Our target is the KfrA N-terminal DNA-binding domain-containing protein from Shewanella.

Target sequence: MSPLEQVLSAAKKISDEGRTPSLALVKTKLGTSIPMPILIQGLQQFKSMSADDIKQLSADCSVQAVEDAPKQSLMAQQAYAITRLEQELSELRTEFGLLKQQLIKLEKQCNNSEG

Starting minibinder: SSAKDAFLAAAANLISDMPTDLIRSLKAQGASDRTIENYLKFMLKDHIENTLNEAEERGIEVSEKEARNLVKSVFRKVMEEEGVSPKVIEAVLN

The predicted pose of the binder on its target:
């Protein structure tokens, strides 16, 4: 499939997940095989499309996920995926720390009633 | 080590490669200064929005001013390093 069509499909998938498509998110899904000017062109086109036009795009993003011919493209895609997963892990650790702080505050309130 | 400091540092590192790749690709294609300016303006706005969205998803308070300053500082540095004319740099950042 054409690089532009790949960008449009990735942007649609991100939007369907409830996130705002961005160059970073699209690049993470597609890797470094697509030149930056084409990423911009595709994202610009996606943002200009009507909801009906977007529905006509394939919701199936199998093109970006299934057939990776060159090892270089696959390795680059994995590196960006690792970066995104590390960011998600950092987010989870931050949320967990906040929840632990709330539990500690509640525990102190219960224990302090004895003092 | 606040989560905000870690987030901003990670965002700055992630941002720096894309404008470099864009500028080099456009120069290799023989693109005009006007074309380079238009692409960089779009990428700048996209990066500011993405920074704000990523912060919101993580529950980290980042103001639009903070995000804009972060992205603009990275873009200025990259544009100067890649030899973008001062006229284009000012047009993109203003």
């Amino acid at each position: 499939m054409s690089p532009l069509e790949q960008v449009l499909s990735a942007a649609k998938k991100i939007s369907d997940e409830g996130r705002t498509p961005s160059l970073a998110l699209v690049k993470t899904k597609l890797g470094t095989s697509i030149p930056m000017p084409i990423l911009i062109q595709g994202l610009q086109q996606f943002k200009s499309m009507s909801a009906d036009d977007i529905k006509q795009l394939s919701a199936d993003c199998s093109v970006q996920a299934v057939e990776d011919a060159p090892k270089q493209s696959l390795m680059a895609q994995q590196a960006y995926a690792i970066t995104r997963l590390e960011q998600e892990l950092s987010e989870l650790r931050t949320e967990f720390g906040l929840l632990k702080q709330q539990l500690i505050k509640l525990e102190k309130q219960c224990n302090n009633s004895e003092g | 080590s606040s989560a905000k400091d870690a987030f901003l540092a990670a965002a700055a590192n992630l941002i720096s490669d894309m404008p470099t790749d864009l500028i080099r690709s456009l120069k290799a294609q023989g693109a005009s200064d006007r074309t380079i300016e238009n692409y960089l303006k779009f990428m700048l706005k996209d990066h500011i929005e993405n920074t704000l969205n990523e912060a919101e998803e993580r529950g980290i308070e980042v103001s639009e001013k903070e995000a804009r300053n972060l992205v603009k500082s990275v873009f200025r540095k990259v544009m100067e390093e890649e030899g973008v004319s001062p006229k284009v740099i000012e047009a993109v950042l203003n």

All structures here are predicted, and every change in binding is a computer model's assessment of them, not a measurement.

We begin with the swap Y39W in the binder's second helix, and the predicted effect is strongly negative. Tyr39 lies against the target's Pro37, Ile40 and Gln41 and hydrogen bonds to that glutamine. Tryptophan keeps those neighbours but loses the bond. The binder's Asp21 also loses its salt bridge to target Lys27, and its Leu26 leaves Pro37, suggesting that the larger ring disturbs the surrounding fit. The starting design remains the parent, our best design so far.

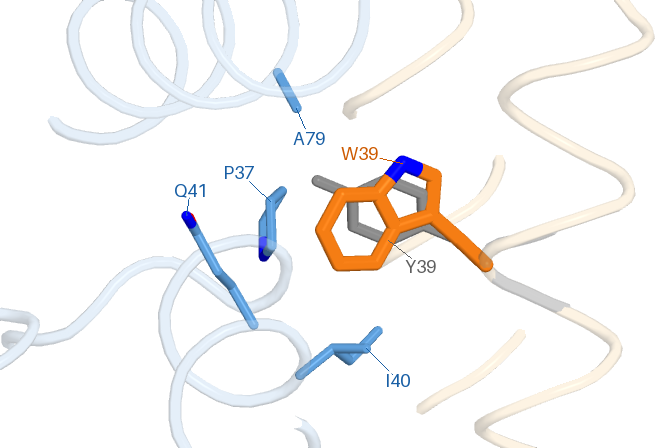
Y39W, with the old side chain in gray, the new one in orange, and target residues including Pro37, Ile40 and Gln41 in blue. Here and below, any dashes link polar atoms that lie close in one sampled model; a bond that most other predictions lack is treated as absent in the text.

One turn along, F42S also has a strongly negative predicted effect. The parent's Phe42 rests on the target's Ile40, Leu43, Gln44 and Lys47. With serine, the model cannot place the binder reliably. A small polar group probably leaves too much of this partly hydrophobic surface uncovered.

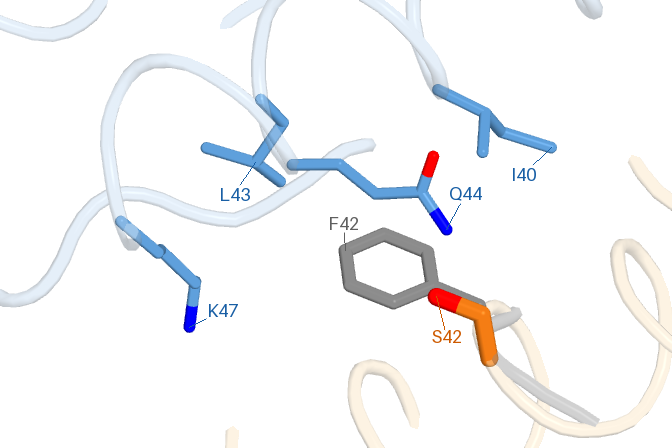
F42S, overlaid on the parent's pose beside target Ile40, Leu43, Gln44 and Lys47.

Pairing N53E in the second helix with M79L in the third gives a neutral prediction. The binder's Asn53 only grazes target Thr20, whereas glutamate leans on it and hydrogen bonds to its backbone. Position 79 has no lasting target contact either way. An added hydrogen bond need not bring a gain, and we keep the parent.

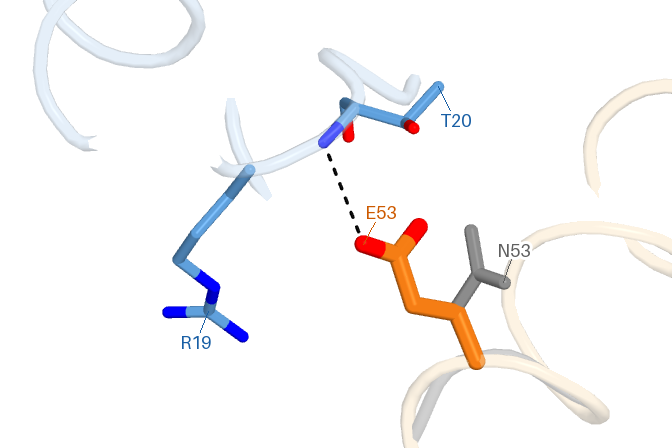
N53E beside target Arg19 and Thr20.

Next come S25R in the first helix and E49L in the second, whose joint predicted effect is sharply negative. In the parent, Ser25 touches target Pro37, and Glu49 forms a salt bridge with target Lys47. Leucine cannot pair with that charge, and arginine may be awkward beside the proline, but the variant has no dependable pose and we cannot divide the blame.

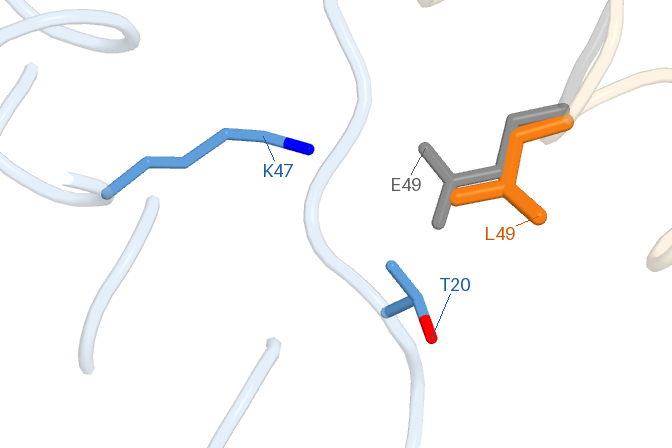
E49L, overlaid on the parent's pose near target Thr20 and Lys47.

For D46I with E54D, both in the second helix, the predicted effect is again very negative. The binder's Asp46 nestles against target Ser22 and Leu23 and hydrogen bonds to the leucine's backbone, while its Glu54 has no consistent partner. The variant's placement is uncertain. Isoleucine's side chain cannot make that bond, a plausible cause, although the swaps are not tested separately.

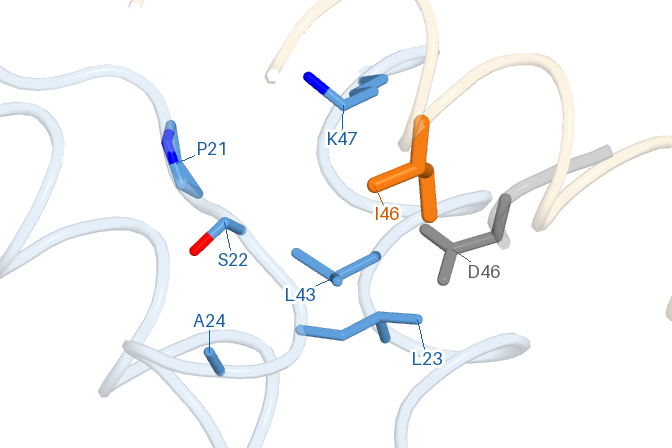
D46I among target Pro21, Ser22, Leu23, Ala24, Leu43 and Lys47.

Staying on this helix, we combine E49Y and R58D, and the predicted effect is negative. Tyrosine gives up the salt bridge to target Lys47 and instead contacts target Thr20, forming a hydrogen bond. Binder position 58 engages the target in neither form. The new bond may be a poor trade for the charge pair, though the charge reversal at 58 could matter too.

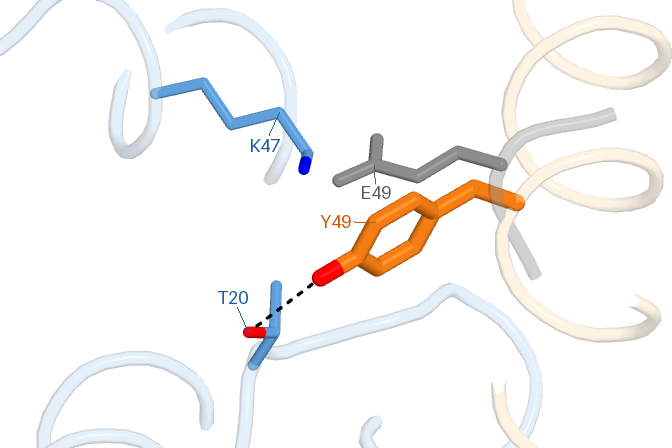
E49Y with target Thr20 and Lys47.

D17S, in the first helix, leaves predicted binding essentially unchanged. Neither aspartate nor serine holds a contact with the target, which probably explains why removing the charge is tolerated. The parent stays.

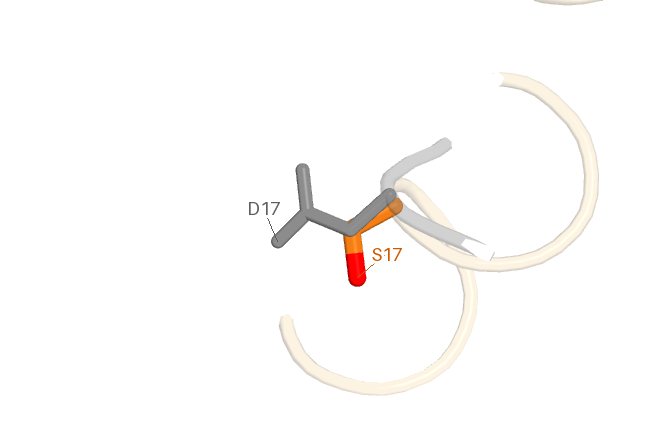
D17S, with no target residue near enough to draw.

The prediction is likewise neutral for E54Q with R58K in the second helix. One swap removes a negative charge and the other preserves a positive one, but neither position engages the target steadily, before or after. We keep neither.

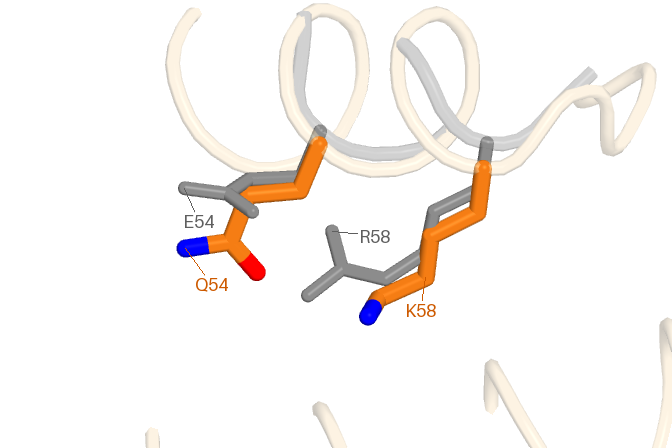
E54Q and R58K, with no target residue within drawing range.

Now take M18L and S25G in the first helix: their predicted effect is negative. The binder's Met18 spreads across target Leu23, Ala24, Lys27 and Met36, and the shorter, branched leucine no longer reaches Leu23. Glycine at 25 loses the contact with target Pro37 and may also loosen the helix. Either swap could contribute.

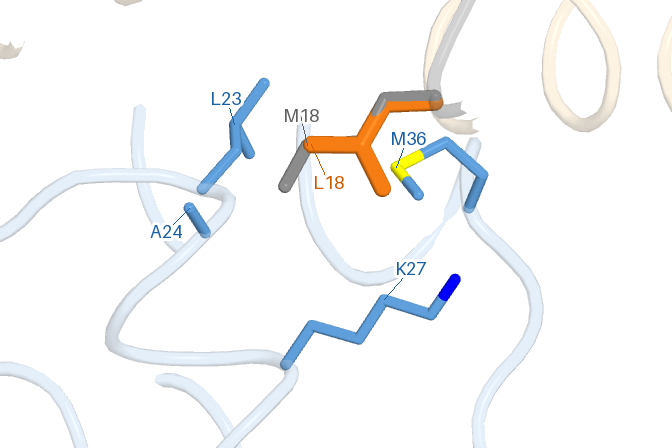
M18L against target Leu23, Ala24, Lys27 and Met36.

With N50W, in the second helix, the predicted effect is positive. The binder's Asn50 touches target Ser22 and hydrogen bonds to it. Tryptophan sacrifices the bond but covers both Ser22 and nearby Ala24, and the binder's His47 now meets target Leu23. Broader packing over these small residues seems to outweigh the lost polar interaction. This variant becomes the parent.

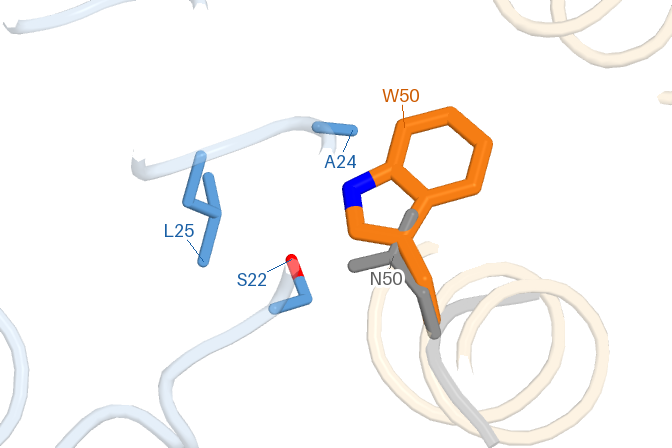
N50W beside target Ser22, Ala24 and Leu25.

On this new parent, D21E in the first helix has a neutral predicted effect. Glutamate preserves the salt bridge to target Lys27, and its longer side chain also reaches target Met36. That extra contact brings no evident benefit, so Asp21 stays.

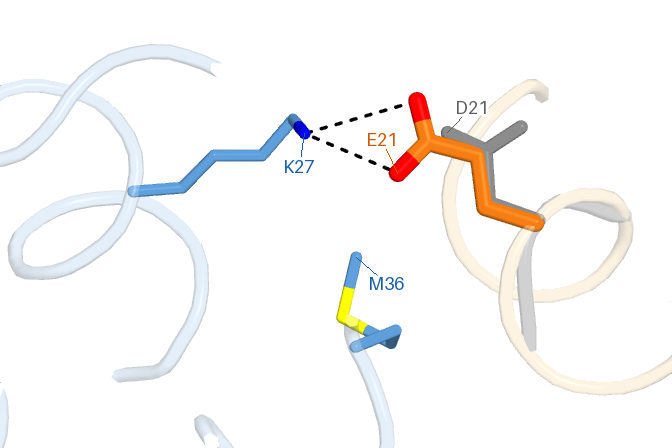
D21E with target Lys27 and Met36.

M43I and E54L, together in the second helix, produce a large negative predicted effect. In this parent, Met43 sits against the target's hydrophobic Leu23, Met36 and Ile40, and Glu54 now has a salt bridge to target Arg19. No trustworthy pose emerges for the variant. Branched isoleucine may fit less well than flexible methionine, and leucine cannot supply the charge, so both are suspects.

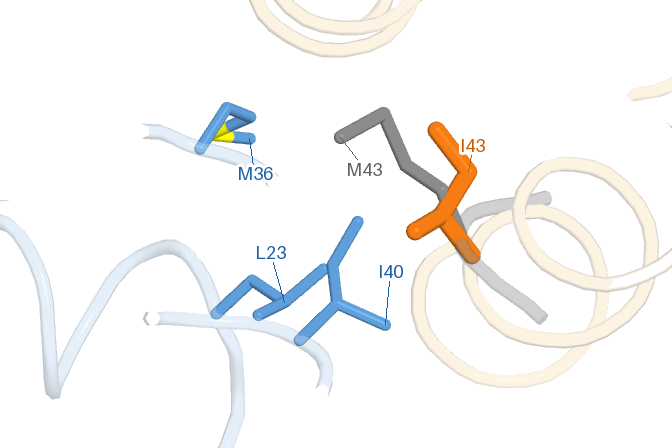
M43I among target Leu23, Met36 and Ile40.

We return to binder position 42 with F42A, and the predicted effect is negative. Here the parent's ring covers target Ile40, Leu43 and Gln44. Alanine only brushes Ile40 and Gln44, and the binder shifts its position. Taken with the serine variant, this suggests that the site needs bulk, since a small side chain falls short whether polar or nonpolar.

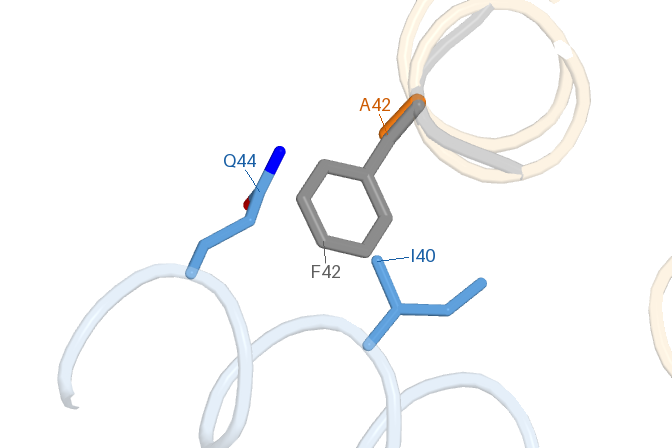
F42A near target Ile40 and Gln44.

Combining S25Q in the first helix with V74I in the third has a positive predicted effect. Like serine, glutamine touches target Pro37, but it also reaches the backbone of target Met36 to make a hydrogen bond. Binder position 74 has no regular target contact with either side chain. The new bond is an attractive explanation, though we cannot exclude an effect of Ile74 within the binder. Both swaps pass into the parent.

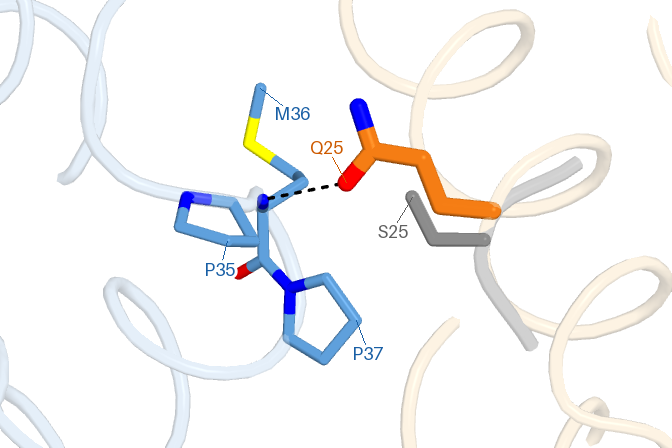
S25Q alongside target Pro35, Met36 and Pro37.

What about Q25M with Y39F, in the first and second helices? The predicted effect is negative. Methionine lies against target Pro35 and Pro37 but loses the backbone bond to Met36. Phenylalanine retains target Pro37 and Ile40 but, lacking the hydroxyl, loses its bond and contact with Gln41. The binder's Asn53 gains a hydrogen bond to target Thr20, apparently too little to compensate. The lost bonds probably matter, though we cannot say which matters more.

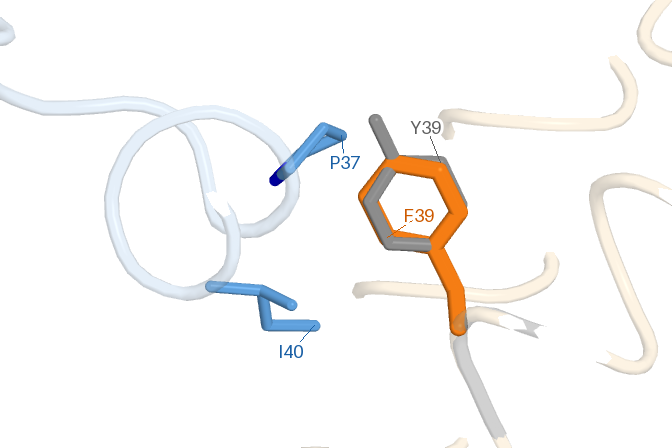
Y39F against target Pro37 and Ile40.

We try D21E again on the current parent, and the predicted effect is negligible. This time the binder's Asp21 merely skims target Met36, while glutamate settles against it and forms a salt bridge to target Lys27. The contacts look better, so they do not explain the flat result. The parent is unchanged.

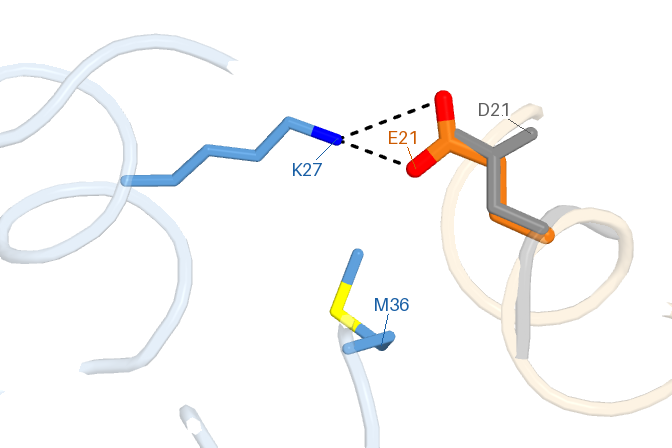
D21E on the Gln25 parent, beside target Lys27 and Met36.

For M43V alone, in the second helix, the predicted effect is negative. Valine still touches target Leu23 and Ile40 but loses Met36, which methionine reaches. As the isoleucine variant also hinted, hydrophobicity alone seems insufficient here, and length and flexibility probably count.

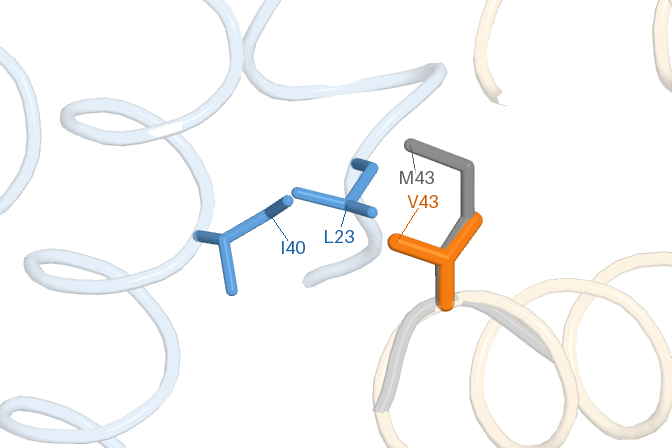
M43V beside target Leu23 and Ile40.

The best design overall therefore carries S25Q, N50W and V74I. Its predicted binding is far better than that of the starting design, and its interface is modelled with confidence.

Final sequence: SSAKDAFLAAAANLISDMPTDLIRQLKAQGASDRTIENYLKFMLKDHIEWTLNEAEERGIEVSEKEARNLVKSIFRKVMEEEGVSPKVIEAVLN

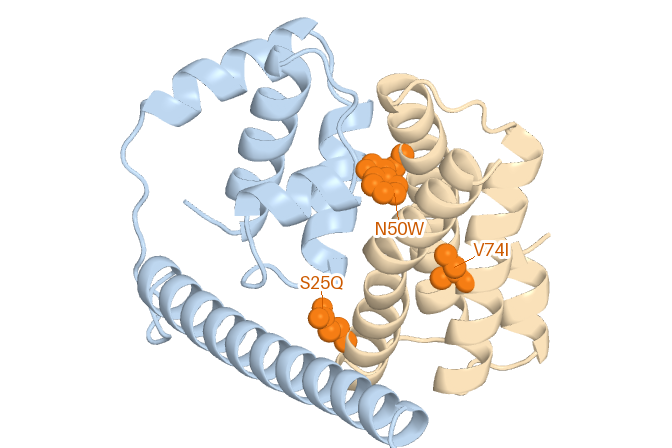
The final complex, with the target in pale blue, the binder in pale orange, and side chains that differ from the start as orange spheres.

So what does this target want? The predictions favor nonpolar cover over its Leu23, Met36, Pro37 and Ile40, supplied by the binder's Met18, Leu22 and Leu26 on the first helix and Tyr39, Phe42 and Met43 on the second. They favor a bulky ring at binder position 42, a long, flexible side chain at 43 and perhaps 18, and tryptophan at 50 to cover target Ser22 and Ala24.

Around that patch, the favored design places hydrogen bonds from its Tyr39 to target Gln41, and from its Gln25 and Asp46 to the target backbone. It also offers acidic partners, Glu49 for target Lys47 and Glu54 and Glu57 for target Arg19, although their individual worth is not isolated.

The predictions argue against shrinking the central side chains, enlarging Tyr39 to tryptophan, or trading those polar partners for purely hydrophobic ones. And they give us little reason to add a contact at the rim simply because a side chain can reach.